Designing a minibinder for a gp6-like head-tail connector protein

The target is a phage gp6-like head-tail connector protein from Clostridium, possibly a single domain of it. The site is a mostly helical surface where nonpolar side chains lie among polar and charged ones.

Target sequence: MKLNELNLEYVKKYLNVEHNLDDEKIQAHIDAAIKYAELSHGHEKDEDINSNDVLCELAMTIIQDLYDNGRITAT

Starting binder, 88 residues: MSAAERRARRRELVRLFVNLLRARREPKEPIADDEAYFVYKFIQILIKALEPDELATWKRDLLRDFGIPVDRIRSEEDAKRYLRRMTQ

The two are predicted to dock like this:
């Protein structure tokens, strides 16, 4: 799975969220996770951030934790 | 997944975390709550993922290189406090 595939539809499926009540909150979590994933990746030898499956797994883990804890992220 | 692959993935996690901190060391705006939360959660992930010797090394390196005492970070607010100290 690639970092650029972490969109609202995919993430809602992963989180098993079938309603639309939290869409804005989930999108904010996605935006924040991608922001910090990009900072973690940096400009090192691996220029293709979307090929780094460790980074994508980290981002998804954090998104799930944000959602499970009812967090509201500022963007 | 082989033991070697799992070790490589753990090393990548450590590298990503260190890069996140390095991006922070330059003068920046005040730390946001979501940034502090991400750092705190990333610390928790690493504590759970690293083997004992890897964990000891990582904690020592973080203290030496960034002044971050991992054992004293028990909350998002602790992470925020130490991240603020990292940058002037």
């Amino acid at each position: 799975m690639k970092l650029n595939e972490l969109n609202l539809e995919y993430v809602k499926k992963y989180l098993n969220v079938e309603h639309n009540l939290d869409d804005e909150k989930i999108q904010a979590h996605i935006d924040a996770a991608i922001k910090y994933a990009e900072l973690s990746h940096g400009h090192e030898k691996d220029e293709d951030i979307n090929s780094n499956d460790v980074l994508c797994e980290l981002a998804m883990t954090i998104i799930q934790d944000l959602y499970d804890n009812g967090r509201i992220t500022a963007t | 997944m082989s033991a070697a692959e799992r070790r490589a993935r753990r090393r990548e996690l450590v590298r990503l975390f260190v890069n996140l901190l390095r991006a922070r060391r330059e003068p920046k705006e005040p730390i946001a709550d979501d940034e502090a939360y991400f750092v705190y959660k990333f610390i928790q992930i690493l504590i759970k993922a690293l083997e004992p010797d890897e964990l000891a090394t990582w904690k020592r390196d973080l203290l030496r290189d960034f002044g971050i005492p991992v054992d004293r970070i028990r909350s998002e607010e602790d992470a925020k406090r130490y991240l603020r100290r990292m940058t002037q």

All structures and outcomes here are computed rather than measured, so any effect on binding may be mistaken.

The binder's first helix starts out against target Leu39, Ser40 and the stretch from Asn52 to Leu58. Its second helix faces target Tyr36 and the stretch from Leu58 to Asn69. Every swap is made in the binder, and each variant is compared with the current lead, initially the starting design.

1. Problem: Does Y37K+I45Q make a better or a worse predicted binder? Solution: A better one, and it becomes the current lead. In the second helix, Tyr37 hydrogen-bonds to target Asp65 and Asn69 and touches Leu66 and Arg71, whereas Lys37 only grazes Leu66. Ile45 rests on target Thr61, and the longer Gln45 also reaches Leu58. Binder Ala23, Asp34 and Lys41 gain contact with target Leu39, Ala32 and Ile62 respectively, while binder Glu76 loses its salt bridge to Arg71. Closer seating may outweigh the lost polar bonds, but neither swap can be credited alone.

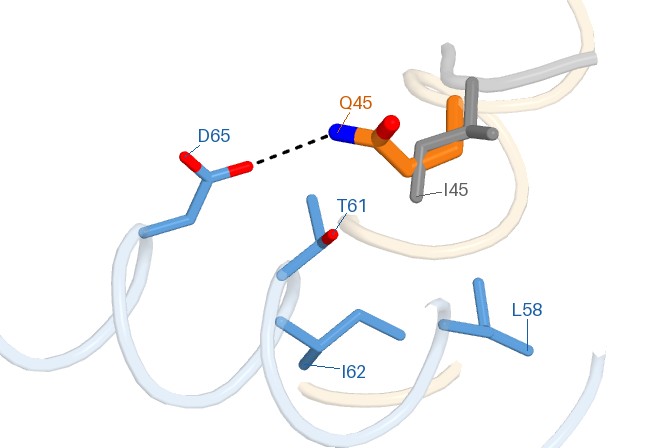
The I45Q swap, old side chain in gray and new in orange, with target Leu58, Thr61, Ile62 and Asp65 in blue. In every panel, a dashed line is a polar contact in that particular model; the discussion ignores those that don't recur across predictions.

2. Problem: Is K41V an upgrade over the current lead for predicted binding? Solution: No, it's a downgrade. Valine in this second-helix position touches target Ile62, Asp65 and Leu66, just as lysine does, but offers no positive charge to Asp65. The backbone hydrogen bond gained between binder Glu35 and target Tyr36 comes with lost contacts at binder Ala23, Asp34 and Gln45. Lysine's reach and charge probably help seat the helix.

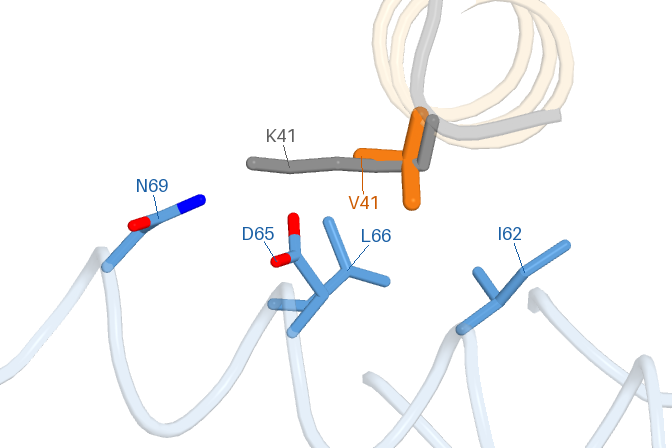
The K41V swap beside target Ile62, Asp65, Leu66 and Asn69.

3. Problem: Is the F42M variant expected to bind worse than the current lead? Solution: Yes, far worse. Phe42, in the second helix, spans target Leu58 and Ile62. Methionine keeps only Leu58, and binder Ala23 loses target Leu39. Both side chains are nonpolar, so shape is the likely difference: a broad, rigid ring covers this patch better than a slim, flexible chain.

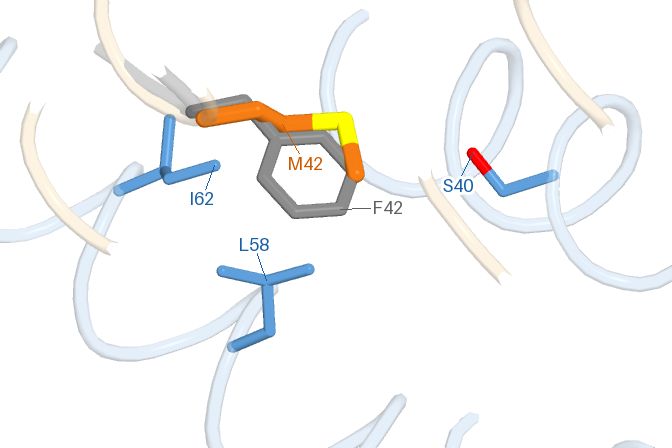
The F42M swap with target Ser40, Leu58 and Ile62.

4. Problem: Does L20F strengthen or weaken modelled binding? Solution: It weakens it. Leu20, in the first helix, lies against target Leu39 and Ser40, and phenylalanine keeps both while adding Tyr36. The contacts alone don't explain the decline, though the ring may fit this space less comfortably than leucine.

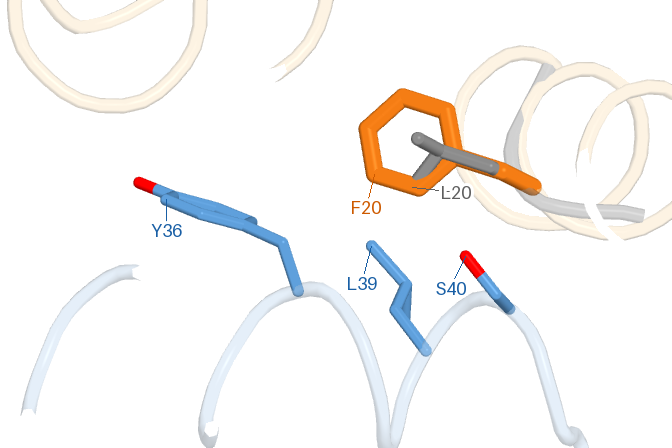
The L20F swap near target Tyr36, Leu39 and Ser40.

5. Problem: Is N19Y a predicted step up from the current lead? Solution: No, it's a large step down. From the first helix, Asn19 hydrogen-bonds to the backbone of target Ser40 and His41. Tyrosine gives up those bonds and lies against Glu47 and Ile49 as the binder shifts. Binder Leu20 and Ala23 lose target Leu39, and new contacts with Ser40 apparently don't compensate. A compact amide seems to suit this exposed backbone better than a bulky ring.

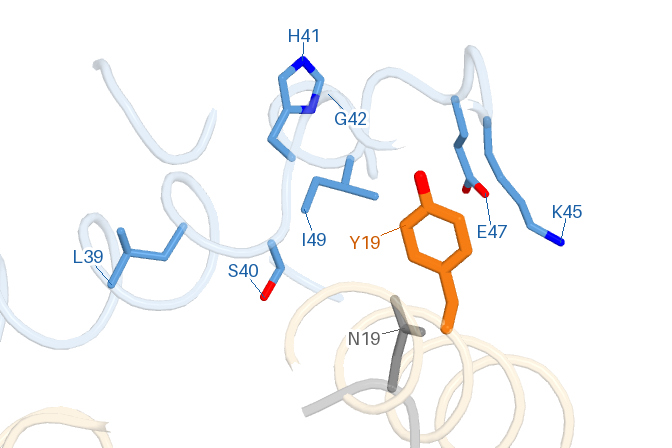
The N19Y swap with target Leu39, Ser40, His41, Gly42, Lys45, Glu47 and Ile49.

6. Problem: Does the L16T variant fall below the current lead in predicted binding? Solution: Yes, far below. Leu16, in the first helix, bridges target Ser40 and Leu55, but the shorter, more polar threonine reaches only Leu55. Binder Asn19 and Leu20 also lose their hold on Ser40, and binder Asp34 loses its hydrogen bond to target Tyr36, although new contacts form around Lys35 and Tyr36. Leucine probably anchors its neighbours as well as itself.

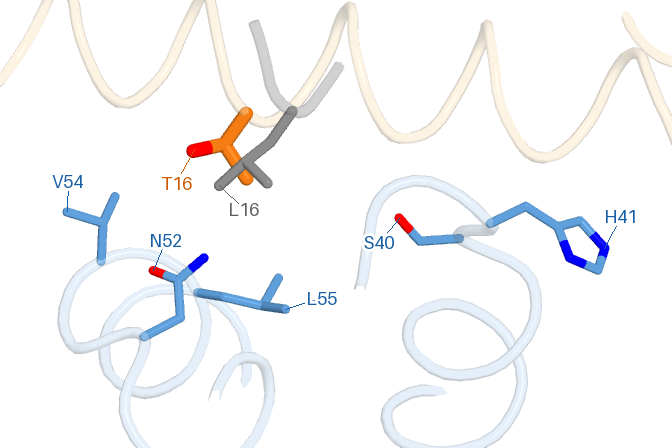
The L16T swap among target Ser40, His41, Asn52, Val54 and Leu55.

7. Problem: Does K28G give a better or a worse binder in the prediction? Solution: Neither; it stays comparable, and the current lead stands. Position 28 lies in a binder loop, where neither lysine nor glycine makes lasting contact with the target. That plausibly explains why removing a charged side chain matters so little.

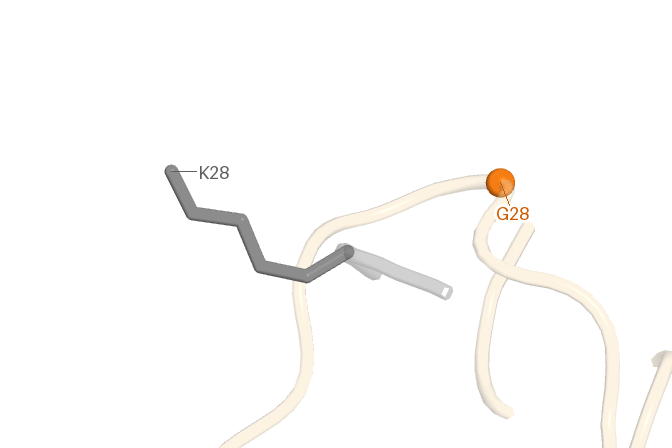
The K28G swap, with the earlier binder overlaid on the variant and no target residue near enough to draw.

8. Problem: Is E35R+F38W an upgrade in expected binding? Solution: No, it's a severe downgrade. In the current lead's second helix, Glu35 touches target Tyr36, and Phe38 nestles among Ala33, Tyr36 and Ile62. The variant cannot be placed reliably on the target, so its contacts are unknown. Tryptophan may be too large, or the charge reversal may be disruptive; this pair cannot tell us which.

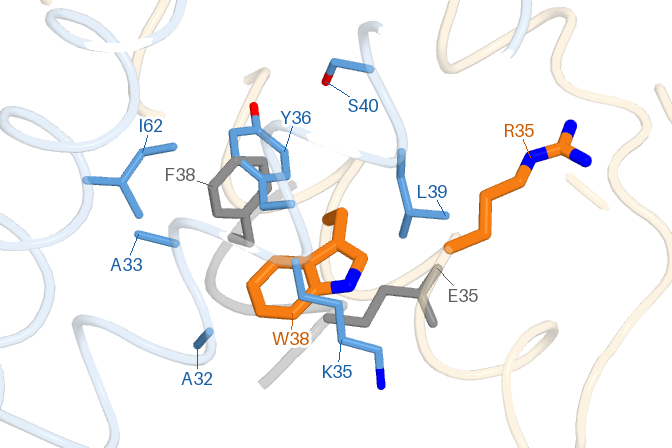
The E35R+F38W swaps with target Ala32, Ala33, Lys35, Tyr36, Leu39, Ser40 and Ile62.

9. Problem: Is the I31V variant predicted to bind worse than the current lead? Solution: No, it binds better in the model and becomes the current lead. Neither isoleucine nor the smaller valine keeps contact with the target from this loop position. Elsewhere, backbone hydrogen bonds appear between binder Leu16 and target Ser40, and between binder Glu35 and target Tyr36. The effect is presumably indirect, perhaps a small adjustment in how the helices sit.

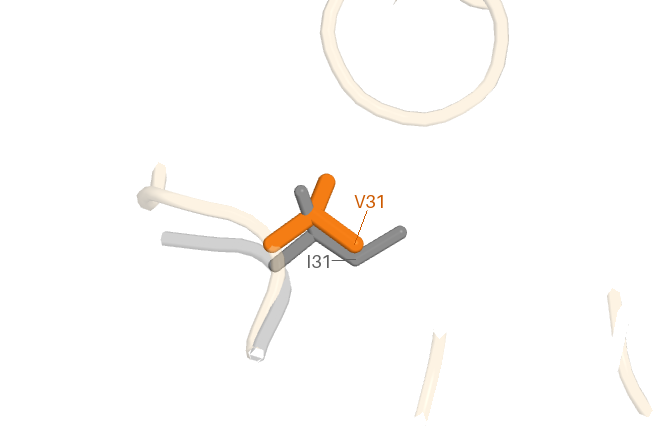
The I31V swap, with no target residue close enough to show.

10. Problem: Does L16T+A23L improve or worsen computed binding? Solution: It worsens it greatly. In the first helix, Leu16 holds target Ser40 and Leu55, and Ala23 touches Leu39. The variant docks differently, with Thr16 against target Asp31, Ala32 and Lys35, and Leu23 against Glu24. L16T is already damaging alone in the earlier lead, so the part played by A23L remains unclear.

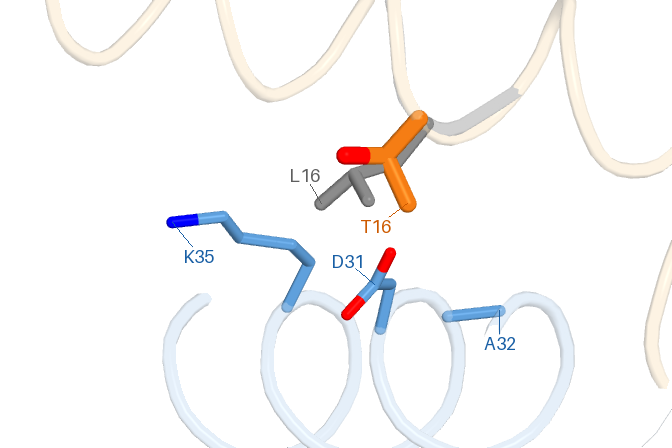
The L16T swap near target Asp31, Ala32 and Lys35, with the earlier binder overlaid on the variant.

11. Problem: Is R15Y+E35M a predicted advance on the current lead? Solution: No, it's a major setback. Arg15, in the first helix, only brushes target Glu44 and Asn52, and tyrosine makes no lasting contact. Met35 preserves Glu35's contact and backbone hydrogen bond with target Tyr36. However, binder Glu12 and Leu16 lose their hydrogen bonds to target Asn52 and Ser40, and binder Asp34 leaves Ala32. The interface seems to loosen, but the blame cannot be divided between the swaps.

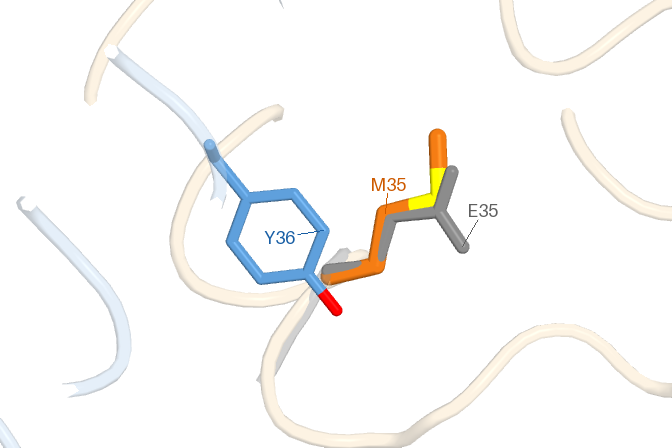
The E35M swap beside target Tyr36.

12. Problem: Is the L20V variant a weaker predicted binder than the current lead? Solution: Yes, much weaker. Leu20 now touches target Tyr36, Leu39 and Ser40, while valine reaches only Ser40. Binder Asp34 and Gln45 also lose target Ala32 and Leu58 respectively. Taken with L20F, this suggests that the position wants leucine's size and shape, with valine too short and phenylalanine too bulky.

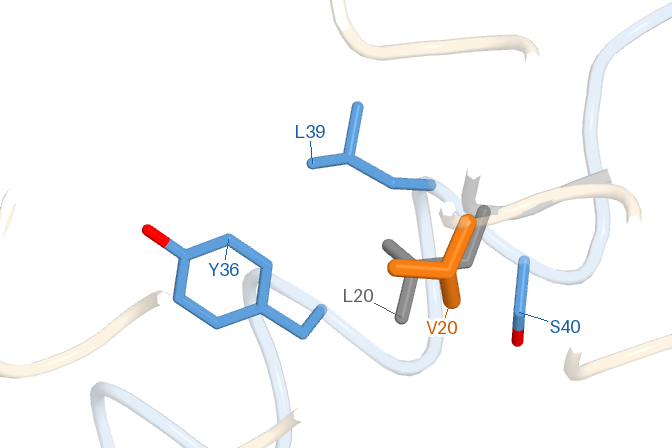
The L20V swap with target Tyr36, Leu39 and Ser40.

13. Problem: Does V18T+K48R make the modelled binder better or worse? Solution: Neither; it is comparable, so the current lead stays. Position 18 in the first helix and position 48 in the second have no persistent target contact before or after. Threonine resembles valine in shape and arginine keeps lysine's charge, so there is probably little to disturb.

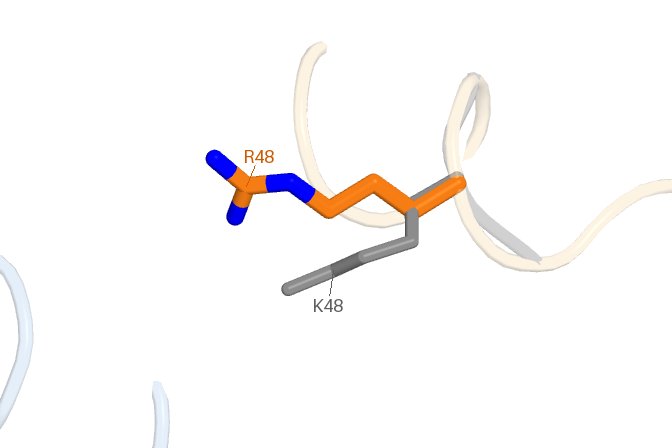
The K48R swap, with no target residue within drawing range.

14. Problem: Is E77A an upgrade for predicted binding? Solution: No, it's a sideways move and is not kept. Neither glutamate nor alanine engages the target from this spot in the fourth helix, so the negative charge appears dispensable for the interface.

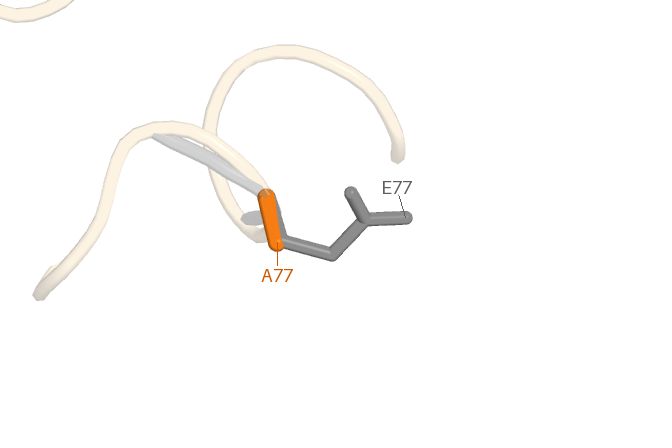
The E77A swap, with no target residue near enough to appear.

15. Problem: Is the E35F+K41N variant expected to trail the current lead in binding? Solution: Yes, by a wide margin. Glu35 touches target Tyr36 and shares a backbone hydrogen bond with it, while Phe35 makes no stable contact. Lys41 lies along target Ile62 and Leu66 and forms a salt bridge with Asp65, while Asn41 merely skims Tyr36. The binder shifts, and its Leu20 loses Tyr36. Losing lysine's length and charge is a plausible cause, but phenylalanine may contribute too.

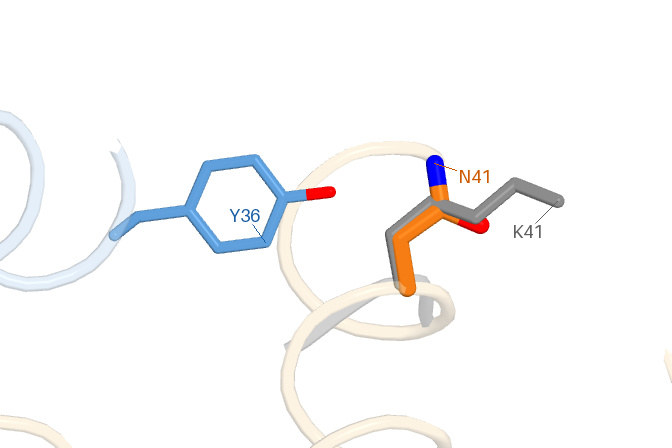
The K41N swap near target Tyr36, with the earlier binder overlaid on the variant.

16. Problem: Does K41V, now in the lead carrying Val31, give a better or a worse predicted binder? Solution: A worse one. Valine again keeps target Ile62, Asp65 and Leu66, but cannot form lysine's salt bridge to Asp65. Binder Leu16 loses its backbone hydrogen bond to target Ser40, and binder Gln45 loses Leu58. The decline in both backgrounds suggests that nonpolar contact alone is not enough here.

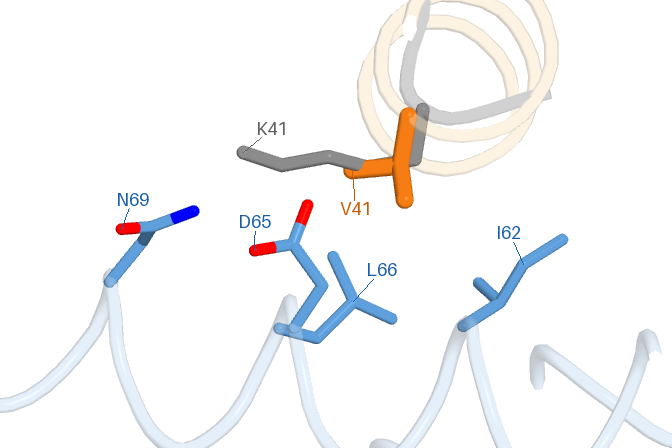
The K41V swap with target Ile62, Asp65, Leu66 and Asn69.

The best design overall carries I31V+Y37K+I45Q. It is predicted to bind far better than the starting design, and its interface is modelled with confidence.

Final sequence: MSAAERRARRRELVRLFVNLLRARREPKEPVADDEAKFVYKFIQQLIKALEPDELATWKRDLLRDFGIPVDRIRSEEDAKRYLRRMTQ

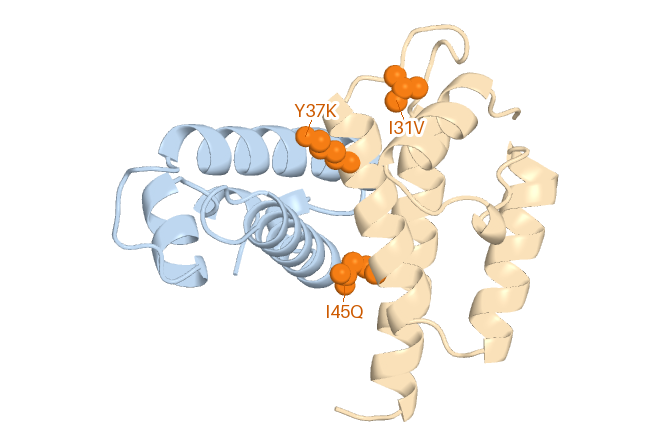
The whole final complex, with the target in pale blue, the binder in pale orange and the side chains changed from the start as orange spheres.

What does this target want? The predictions favor well-fitted nonpolar side chains framed by specific polar bonds. On the binder's first helix, they favor leucine at 16 against target Ser40 and Leu55, leucine at 20 against Tyr36, Leu39 and Ser40, and asparagine at 19 for the Ser40 backbone. Binder Arg9 pairs with target Asp53 and Glu57, Glu12 bonds to Asn52, and Leu13 covers Val54 and Leu58, though none of these three is varied.

On the second helix, the predictions favor phenylalanine at 42 over target Leu58 and Ile62, and a long, positive lysine at 41 for Asp65. Binder Asp34, Glu35 and Phe38 surround target Tyr36, but the latter two are changed only in pairs of swaps, and Asp34 not at all. Lys37 and Gln45 are favored as a pair, and valine is favored at loop position 31, while the swaps tried at 18, 28, 48 and 77 make little difference. The predictions argue against shortening Leu16 or Leu20, placing rings at 19 or 20, trading Phe42's ring for a flexible chain, and removing Lys41.